Side-chain swaps in a minibinder against the N-terminal domain of RimO

The surface covered by this binder is a mostly helical patch on the MTTase N-terminal domain of RimO, the ribosomal protein uS12 methylthiotransferase of Flavobacterium psychrophilum. Aliphatic and aromatic side chains lie there among acidic and basic ones. The binder is a 70-residue protein with three helices. All structures here are computed, and each verdict on binding is a prediction drawn from the score of a modeled interface, with nothing measured.

Target sequence: NKINVITLGCSKNVYDSEVLMGQLKASGKNVVHEEEGNIVVINTCGFIDNAKAESVNTILEYADKKERGLVDKVFVTGCLSERYRPDLEKEIPNVDQYFGTTELPALLKALGADYR

Starting binder sequence: GPAAAERPRRALVAYLSFKDAIVEALRDGLISPREAREFLRDARRYFRGGALSPRLERLYRGYQRRRARQ

Predicted starting complex, target first:
């Protein structure tokens, strides 16, 4: 499995993505940043309208790719996911799991890794 | 397809933006909790294909003006 981390929006999300990728690499996972992989993690941003649109569009793109068999799993985290999780779960239900910004250990566990 | 996905995307982004405007207005004391529930019903109606209510539009335009000044 190759885990593709996609970082959207602001510099805080870049830091959060770096922490996530470091933890995955420490657990021996094959991790890439914004390159092709069969497992996708979308780190979303929702503070401004352009970031909301970018994040929603990216989630829909990869949910469609999953439905078509082009990727195997799609996970969503970051501030859009934290802020609007119930809405996103209802409207885009074919994502494997949505995580809030404080749920890094749970996200790592879903990816087969340990939080350290 | 892309055309089918584009319409739901625009509606969802608008709905989330309306919710932000309602939450800010409630937090700032500009509307009551009862009024916030009414605005949320308006936003849901629009999301499902209904007309944009004039009161929700005014709330959202006010929200946009305040953010543009920041």
């Amino acid at each position: 499995n190759k885990i593709n981390v996609i970082t959207l929006g602001c510099s805080k999300n870049v830091y959060d993505s770096e922490v996530l990728m470091g933890q995955l690499k420490a657990s021996g996972k094959n991790v890439v940043h914004e390159e092709e992989g069969n497992i996708v993690v979308i780190n979303t941003c929702g503070f401004i309208d352009n970031a909301k649109a970018e994040s929603v569009n990216t989630i829909l793109e990869y949910a469609d790719k999953k439905e078509r068999g082009l990727v195997d799993k799609v996970f969503v985290t970051g501030c859009l996911s934290e802020r609007y999780r119930p809405d996103l779960e209802k409207e885009i239900p074919n994502v494997d799991q949505y995580f809030g910004t404080t749920e890094l250990p749970a996200l790592l566990k879903a990816l087969g890794a340990d939080y350290r | 397809g892309p055309a089918a996905a584009e319409r739901p995307r625009r509606a969802l982004v608008a709905y989330l933006s309306f919710k932000d405007a309602i939450v800010e207005a409630l937090r700032d004391g500009l509307i009551s909790p009862r009024e916030a529930r009414e605005f949320l019903r308006d936003a849901r109606r629009y999301f499902r294909g209904g007309a944009l209510s004039p009161r929700l539009e005014r709330l959202y335009r006010g929200y946009q003006r305040r953010r543009a000044r920041q």

On the target, Lys52, Ala53, Val56, Asn57 and Leu60 follow a loop bearing Phe47 and Asp49, while a second stretch presents Arg83, Tyr84, Asp87, Leu88 and Glu91. The binder lays its first helix across both stretches. Its second helix reaches target Glu91, and its third reaches target Asp49. Swaps always refer to binder residues, and each mutant is built on the best design so far and compared with it.

Lys19Tyr, in the first helix, is inferior to the starting design by the score. The lysine forms a salt bridge with target Asp87, a pairing that a neutral tyrosine cannot reproduce. The mutant cannot be placed reliably on the target, so the lost charge is a likely explanation only. Lys19 stays.

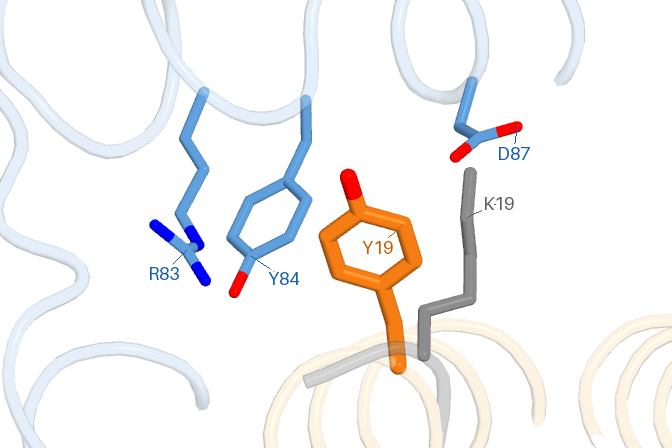
Lys19Tyr is shown with the old side chain in gray, the new one in orange, and target Arg83, Tyr84 and Asp87 in blue. Only one of the repeated predictions is pictured each time, with dashes for its possible hydrogen bonds; the text counts only contacts that most of the models share.

Leu12Asn with Tyr60Lys is predicted to be very harmful. In the starting design, binder Leu12 rests against target Val56 and Glu91, and binder Tyr60, in the third helix, hydrogen-bonds to target Asp49. The mutant has no dependable bound arrangement. A polar amide is probably a poor substitute for leucine beside a valine, although this pair alone cannot divide the blame.

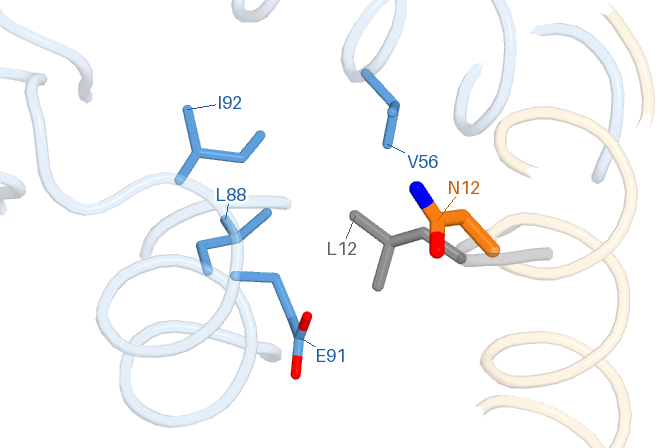
Leu12Asn is overlaid on the earlier design's pose, near target Val56, Leu88, Glu91 and Ile92.

The mutant carrying Leu16Ile and Asp20Val is far inferior by the score. These positions lie a turn apart on the first helix, where Leu16 contacts target Tyr84 and Asp87, and Asp20 pairs with target Lys52 and Arg83 while hydrogen-bonding to Tyr84. The new contacts are uncertain. Valine cannot make those polar interactions, and both incoming residues branch close to the backbone, which tends to suit a helix poorly.

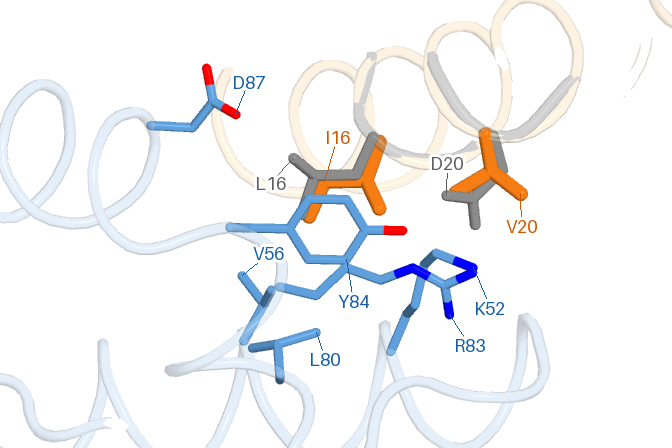
Leu16Ile and Asp20Val are laid onto the earlier pose, with target residues including Lys52, Arg83, Tyr84 and Asp87.

Combining Leu12Asp with Leu16Phe is predicted to be severely harmful. Both leucines lie against the target in the starting design, and no trustworthy placement emerges without them. Aspartate would bring a negative charge close to target Val56 and Glu91, while phenylalanine might crowd target Tyr84. Either could account for the loss.

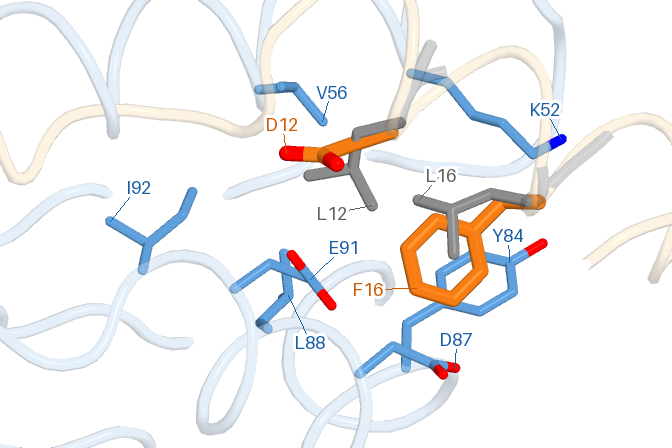
Leu12Asp and Leu16Phe appear on the earlier pose, among target residues including Val56, Tyr84, Asp87 and Glu91.

Asp20Asn alone is inferior by the score. Asparagine keeps roughly the shape of aspartate and can still form hydrogen bonds, but it lacks the charge for salt bridges to target Lys52 and Arg83. The mutant's position on the target is unresolved, yet so small a change suggests that these basic residues favor an acidic partner nearby.

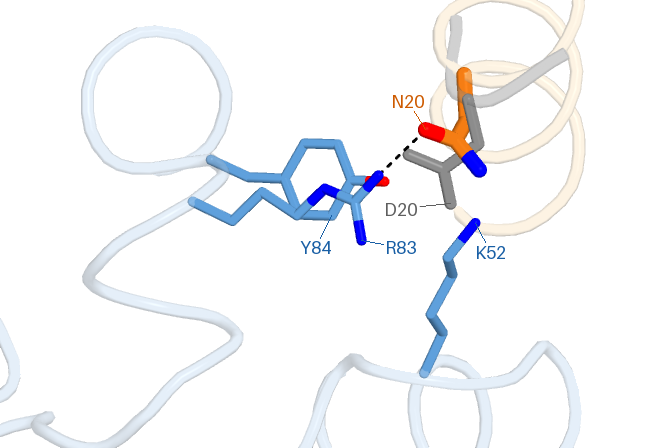
Asp20Asn is drawn beside target Lys52, Arg83 and Tyr84.

Phe47Leu, in the binder's second helix, is predicted to be helpful. Both the old ring and the new aliphatic side chain lean on target Glu91, so the contacts do not explain the gain. Leucine may simply fit the space more comfortably. The swap is carried forward, and this mutant becomes the best design so far.

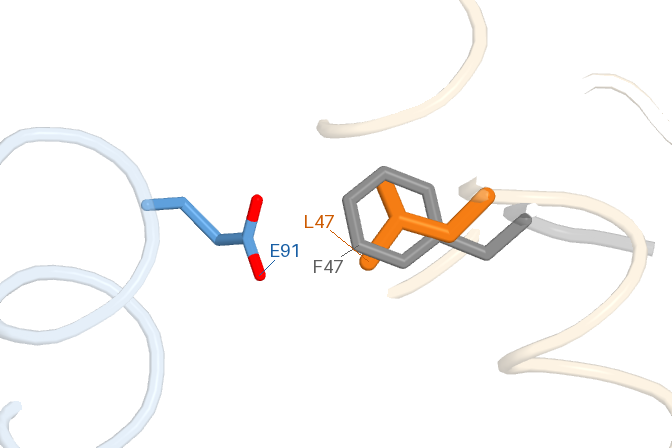
The binder's Phe47Leu swap is shown with target Glu91.

On that background, Asp20Thr is predicted to be harmful. Threonine preserves the hydrogen bond to target Tyr84 but gives up the aspartate's packing against that ring and its salt bridge to target Lys52. The hydrogen bond by itself seems insufficient, and the aspartate is retained.

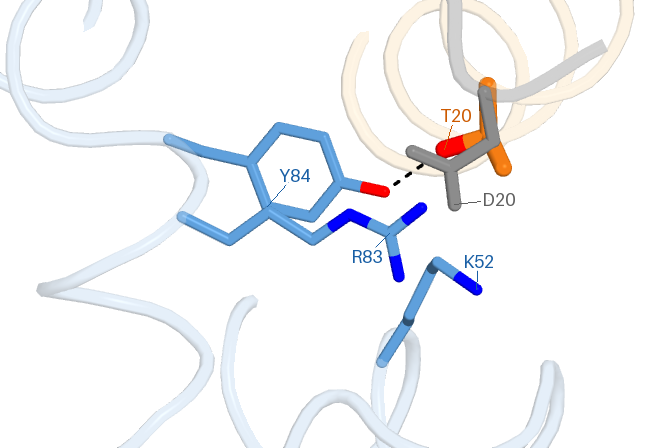
Asp20Thr appears with target Lys52, Arg83 and Tyr84.

Tyr60Lys and Arg67Leu, both in the third helix, are together predicted to be harmless, leaving the score about level. Binder Lys60 only grazes target Asp49, but binder Gln64 takes up a hydrogen bond to it, perhaps replacing the tyrosine's. Position 67 loses a faint touch on target Phe47, and binder Lys19 stops packing against target Asp87. Neither swap is kept. The tolerance of Tyr60Lys here points to Leu12Asn as the likelier cause of the earlier pair's loss.

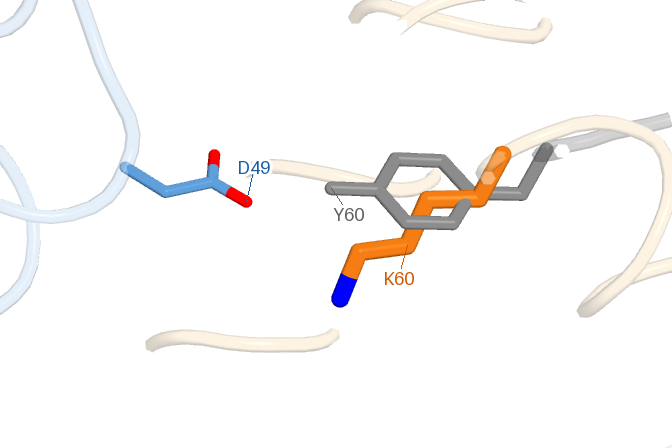
Tyr60Lys is shown next to target Asp49.

With Leu47Val, the binder is inferior by the score. The shorter valine makes no lasting contact with target Glu91, and the packing of binder Lys19 against target Asp87 also disappears. Since leucine outranks both phenylalanine and valine, this position appears to favor enough length to reach the target without the bulk of a ring.

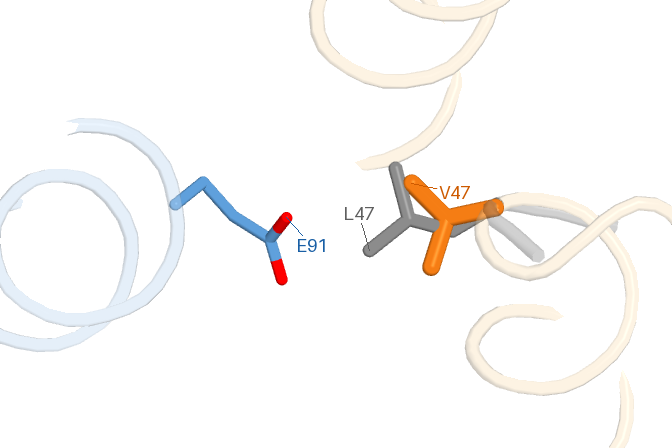
Leu47Val is drawn with target Glu91.

The triple mutant Tyr15Phe, Asp20Asn and Leu47Phe is far inferior to the best design so far by the score. Its bound geometry is uncertain. It strips the hydroxyl from a tyrosine lying against target Asp87, removes the charge facing target Lys52, and restores the ring beside target Glu91. The latter two changes are each unfavorable in single comparisons, so the part played by Tyr15Phe remains unknown.

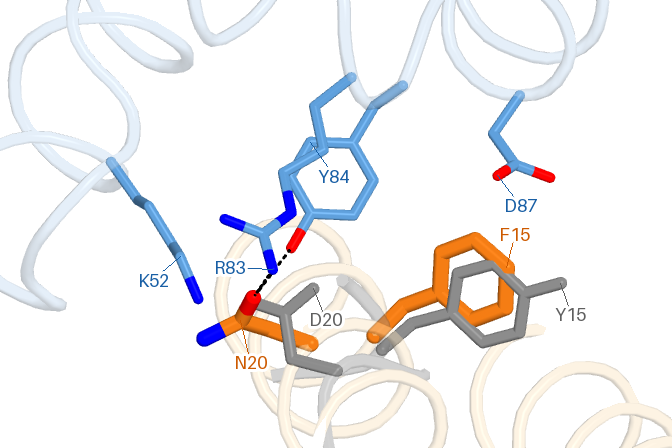
Asp20Asn and Tyr15Phe are shown with target Lys52, Arg83, Tyr84 and Asp87.

Glu24Asp together with Ser53Ala is essentially equivalent by the score. Binder position 24 is in the first helix and binder position 53 is in a loop, and neither engages the target consistently before or after. Modest changes away from the contact surface would be expected to matter little. They are not carried forward.

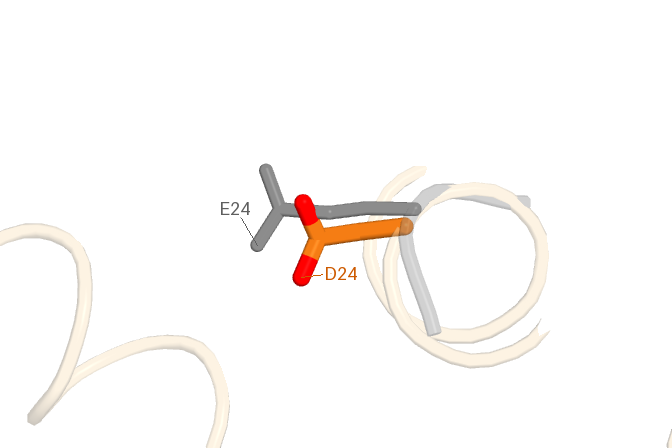
Glu24Asp is shown with no target residue near enough to draw.

Arg9Trp and Ser17Trp, both in the first helix, are jointly predicted to be harmful. Binder Trp9 keeps the arginine's contact with target Leu60 and adds Asn57. Binder Trp17 exchanges the serine's hydrogen bond to target Asp49 for one to that residue's backbone, and presses against target Asp49 and Lys52. The added contacts do not explain the decline, though covering polar groups with large rings may carry a cost.

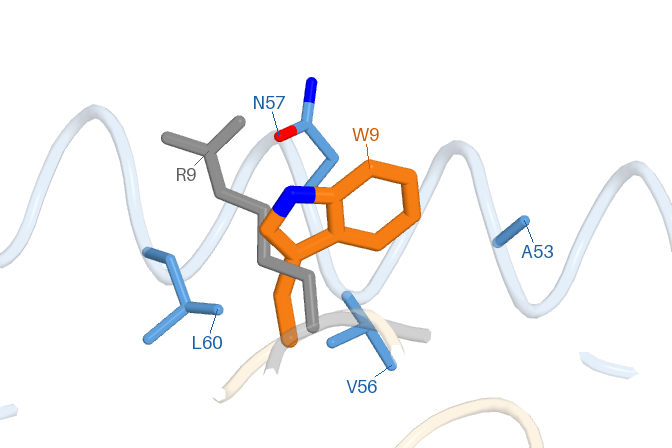
Arg9Trp appears alongside target Ala53, Val56, Asn57 and Leu60.

A mutant combining Leu16Arg, Asp20Ile and Gln64Met is greatly inferior by the score. No reliable complex is available to inspect. Binder Gln64 only brushes target Asp49 beforehand, so suspicion falls on the first helix. There the swaps replace the leucine against target Tyr84 with a positive charge and remove an acid, plausibly a poor match for target Lys52 and Arg83.

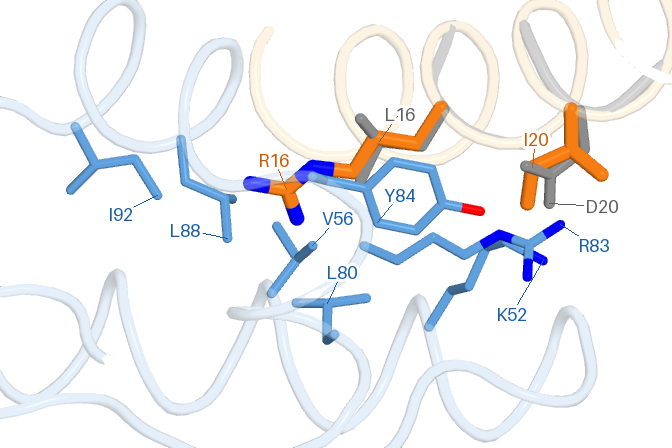
Leu16Arg and Asp20Ile are superimposed on the earlier pose, with target residues including Lys52, Leu80, Arg83 and Tyr84.

Leu12Phe is predicted to be harmless, with no clear gain. The ring keeps the leucine's contacts with target Val56 and Glu91 and trades target Ile92 for Asp87 and Leu88. Set beside the mutants containing asparagine or aspartate here, this suggests that nonpolar character matters more than exact shape. The best design so far keeps leucine.

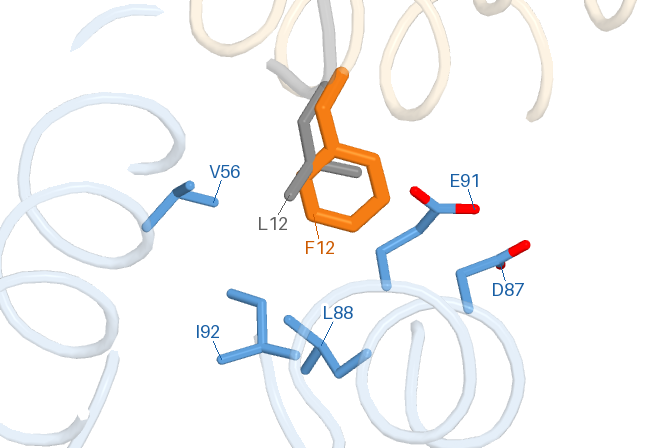
Leu12Phe is drawn among target Val56, Asp87, Leu88, Glu91 and Ile92.

Pro8His, Ser17Asp and Tyr60Trp together give a mutant that is superior by the score. Where the proline has no stable contact, binder His8 hydrogen-bonds to target Glu91 and rests against it. Binder Asp17 forms a salt bridge with target Lys52 in place of the serine's hydrogen bond to Asp49, and binder Trp60 does not hold onto the target. Elsewhere, binder Arg9 gains a hydrogen bond to target Asn57, and binder Leu16 meets target Lys52. The new first-helix interactions probably outweigh those lost at target Asp49, but no swap is isolated. All three are carried forward.

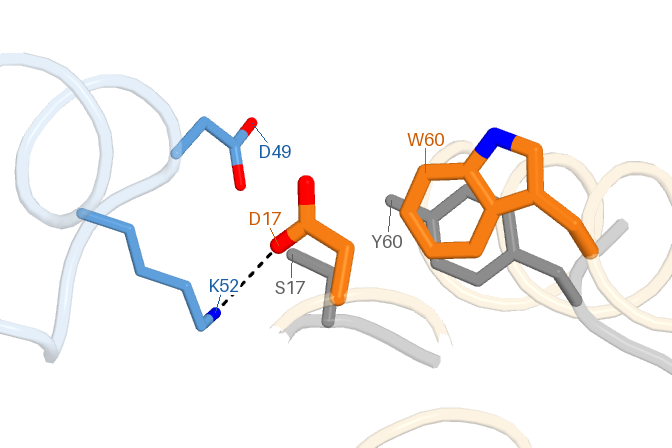
Ser17Asp and Tyr60Trp are shown with target Asp49 and Lys52.

The set of Arg9Tyr, Tyr15Ala and Arg48His is predicted to be strongly harmful. Binder Tyr9 lies against target Val56, Asn57 and Leu60, with a hydrogen bond to the backbone of target Ala53 replacing the arginine's bond to Asn57. Binder Ala15 no longer reaches target Asp87. In the second helix, His48 offers target Glu91 a hydrogen bond where arginine makes a salt bridge. Lost packing and weaker charge pairing may both contribute, and the set is dropped.

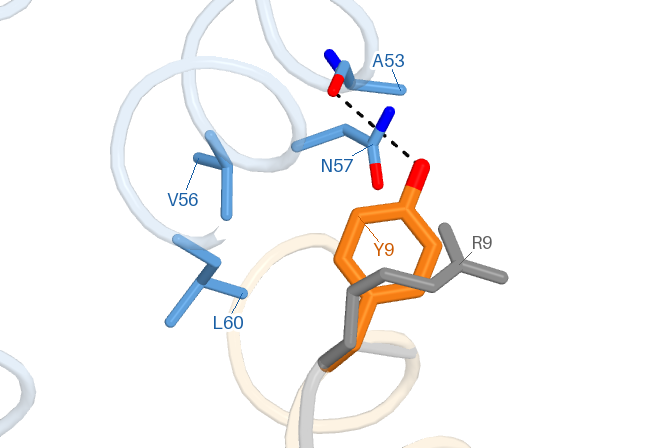
Arg9Tyr is drawn beside target Ala53, Val56, Asn57 and Leu60.

Asp20Tyr paired with Val23Glu is predicted to be helpful. Binder Tyr20 gives up the aspartate's polar interactions and lays its ring against target Phe47, Lys52 and Arg83. One turn along, Glu23 replaces an unengaged valine and takes over the salt bridge to target Arg83, along with the hydrogen bond and packing at Tyr84. Binder Lys19 also gains contact with target Tyr84, and binder Arg67 pairs with target Asp49, while binder Arg9 and Leu16 lose their packing against target Asn57 and Lys52, respectively.

The earlier replacements of Asp20 remove an acid with nothing to stand in for it. Here binder Asp17 already serves target Lys52 and Glu23 serves target Arg83, which plausibly frees position 20 for a ring. Both swaps enter the best design so far.

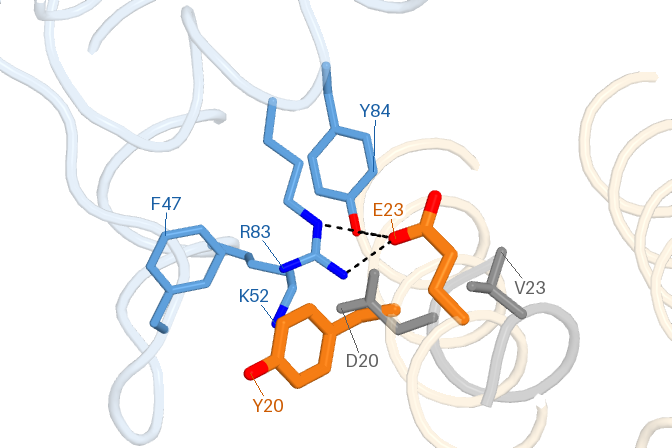
Asp20Tyr and Val23Glu appear with target Phe47, Lys52, Arg83 and Tyr84.

His8Tyr with Tyr20Asp is inferior by the score. Binder Tyr8 hydrogen-bonds to the side chain and backbone of target Glu91 but lacks the histidine's packing. The restored Asp20 regains its salt bridges to target Lys52 and Arg83 and its hold on Tyr84, while binder Glu23 and Lys19 lose contact with that tyrosine and Lys19 settles against target Asp87. The two binder acids may compete for the same partners, and the ring contact with target Phe47 is gone, although His8Tyr could share the blame. Neither swap is kept.

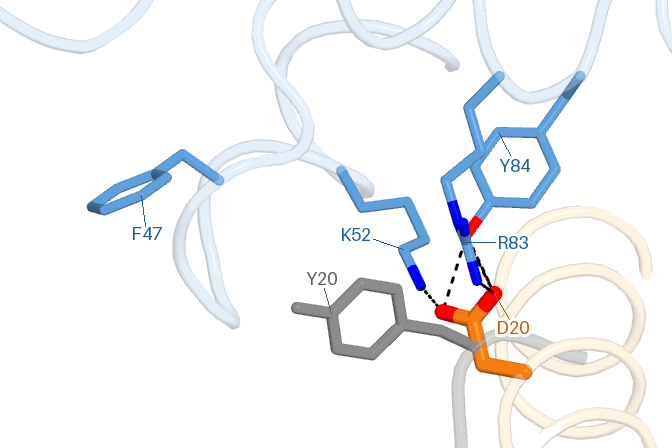
Tyr20Asp is shown with target Phe47, Lys52, Arg83 and Tyr84.

The best design overall carries Pro8His, Ser17Asp, Asp20Tyr, Val23Glu, Phe47Leu and Tyr60Trp. It is far superior to the starting design by the score, and its interface is modeled with confidence.

Final binder sequence: GPAAAERHRRALVAYLDFKYAIEEALRDGLISPREAREFLRDARRYLRGGALSPRLERLWRGYQRRRARQ

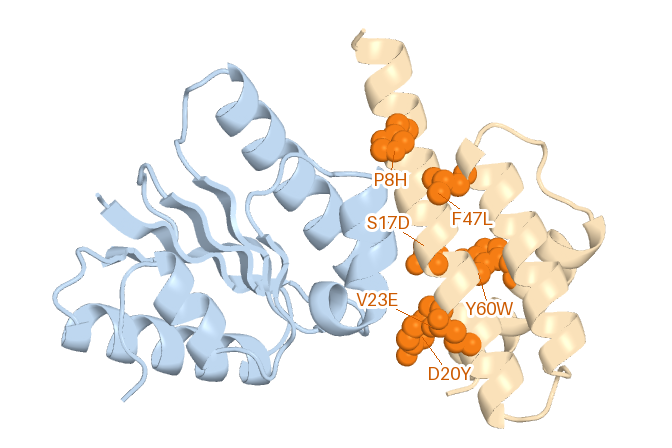
The whole final complex is shown with the target in pale blue, the binder in pale orange, and side chains that differ from the start as orange spheres.

The predictions favor a binder whose first helix carries the interface, with nonpolar side chains flanked by matched charges. Leucine or phenylalanine at binder position 12 and valine at 13 cover target Val56, while Leu16 lies against target Tyr84. Acids at binder positions 17 and 23 meet target Lys52 and Arg83, with tyrosine at 20 packing between them. Without those acids, aspartate is the best residue tried at 20. Binder Tyr15 and Lys19 attend to target Asp87, and binder Arg9 spans target Asn57 and Leu60. Around target Glu91, the favored binder has histidine at 8, leucine at 47 and arginine at 48. Several of these preferences rest on grouped swaps or modeled contacts alone.

The predictions disfavor leaving the target's basic residues without an acidic partner, trading the binder's lysine at 19 for tyrosine, and making its residue 47 shorter or aromatic. Mutants with polar or charged residues at binder positions 12 or 16, or large rings at 9 and 17, also fare poorly, though always in company with other swaps. Binder positions 24, 53 and 60 appear more forgiving.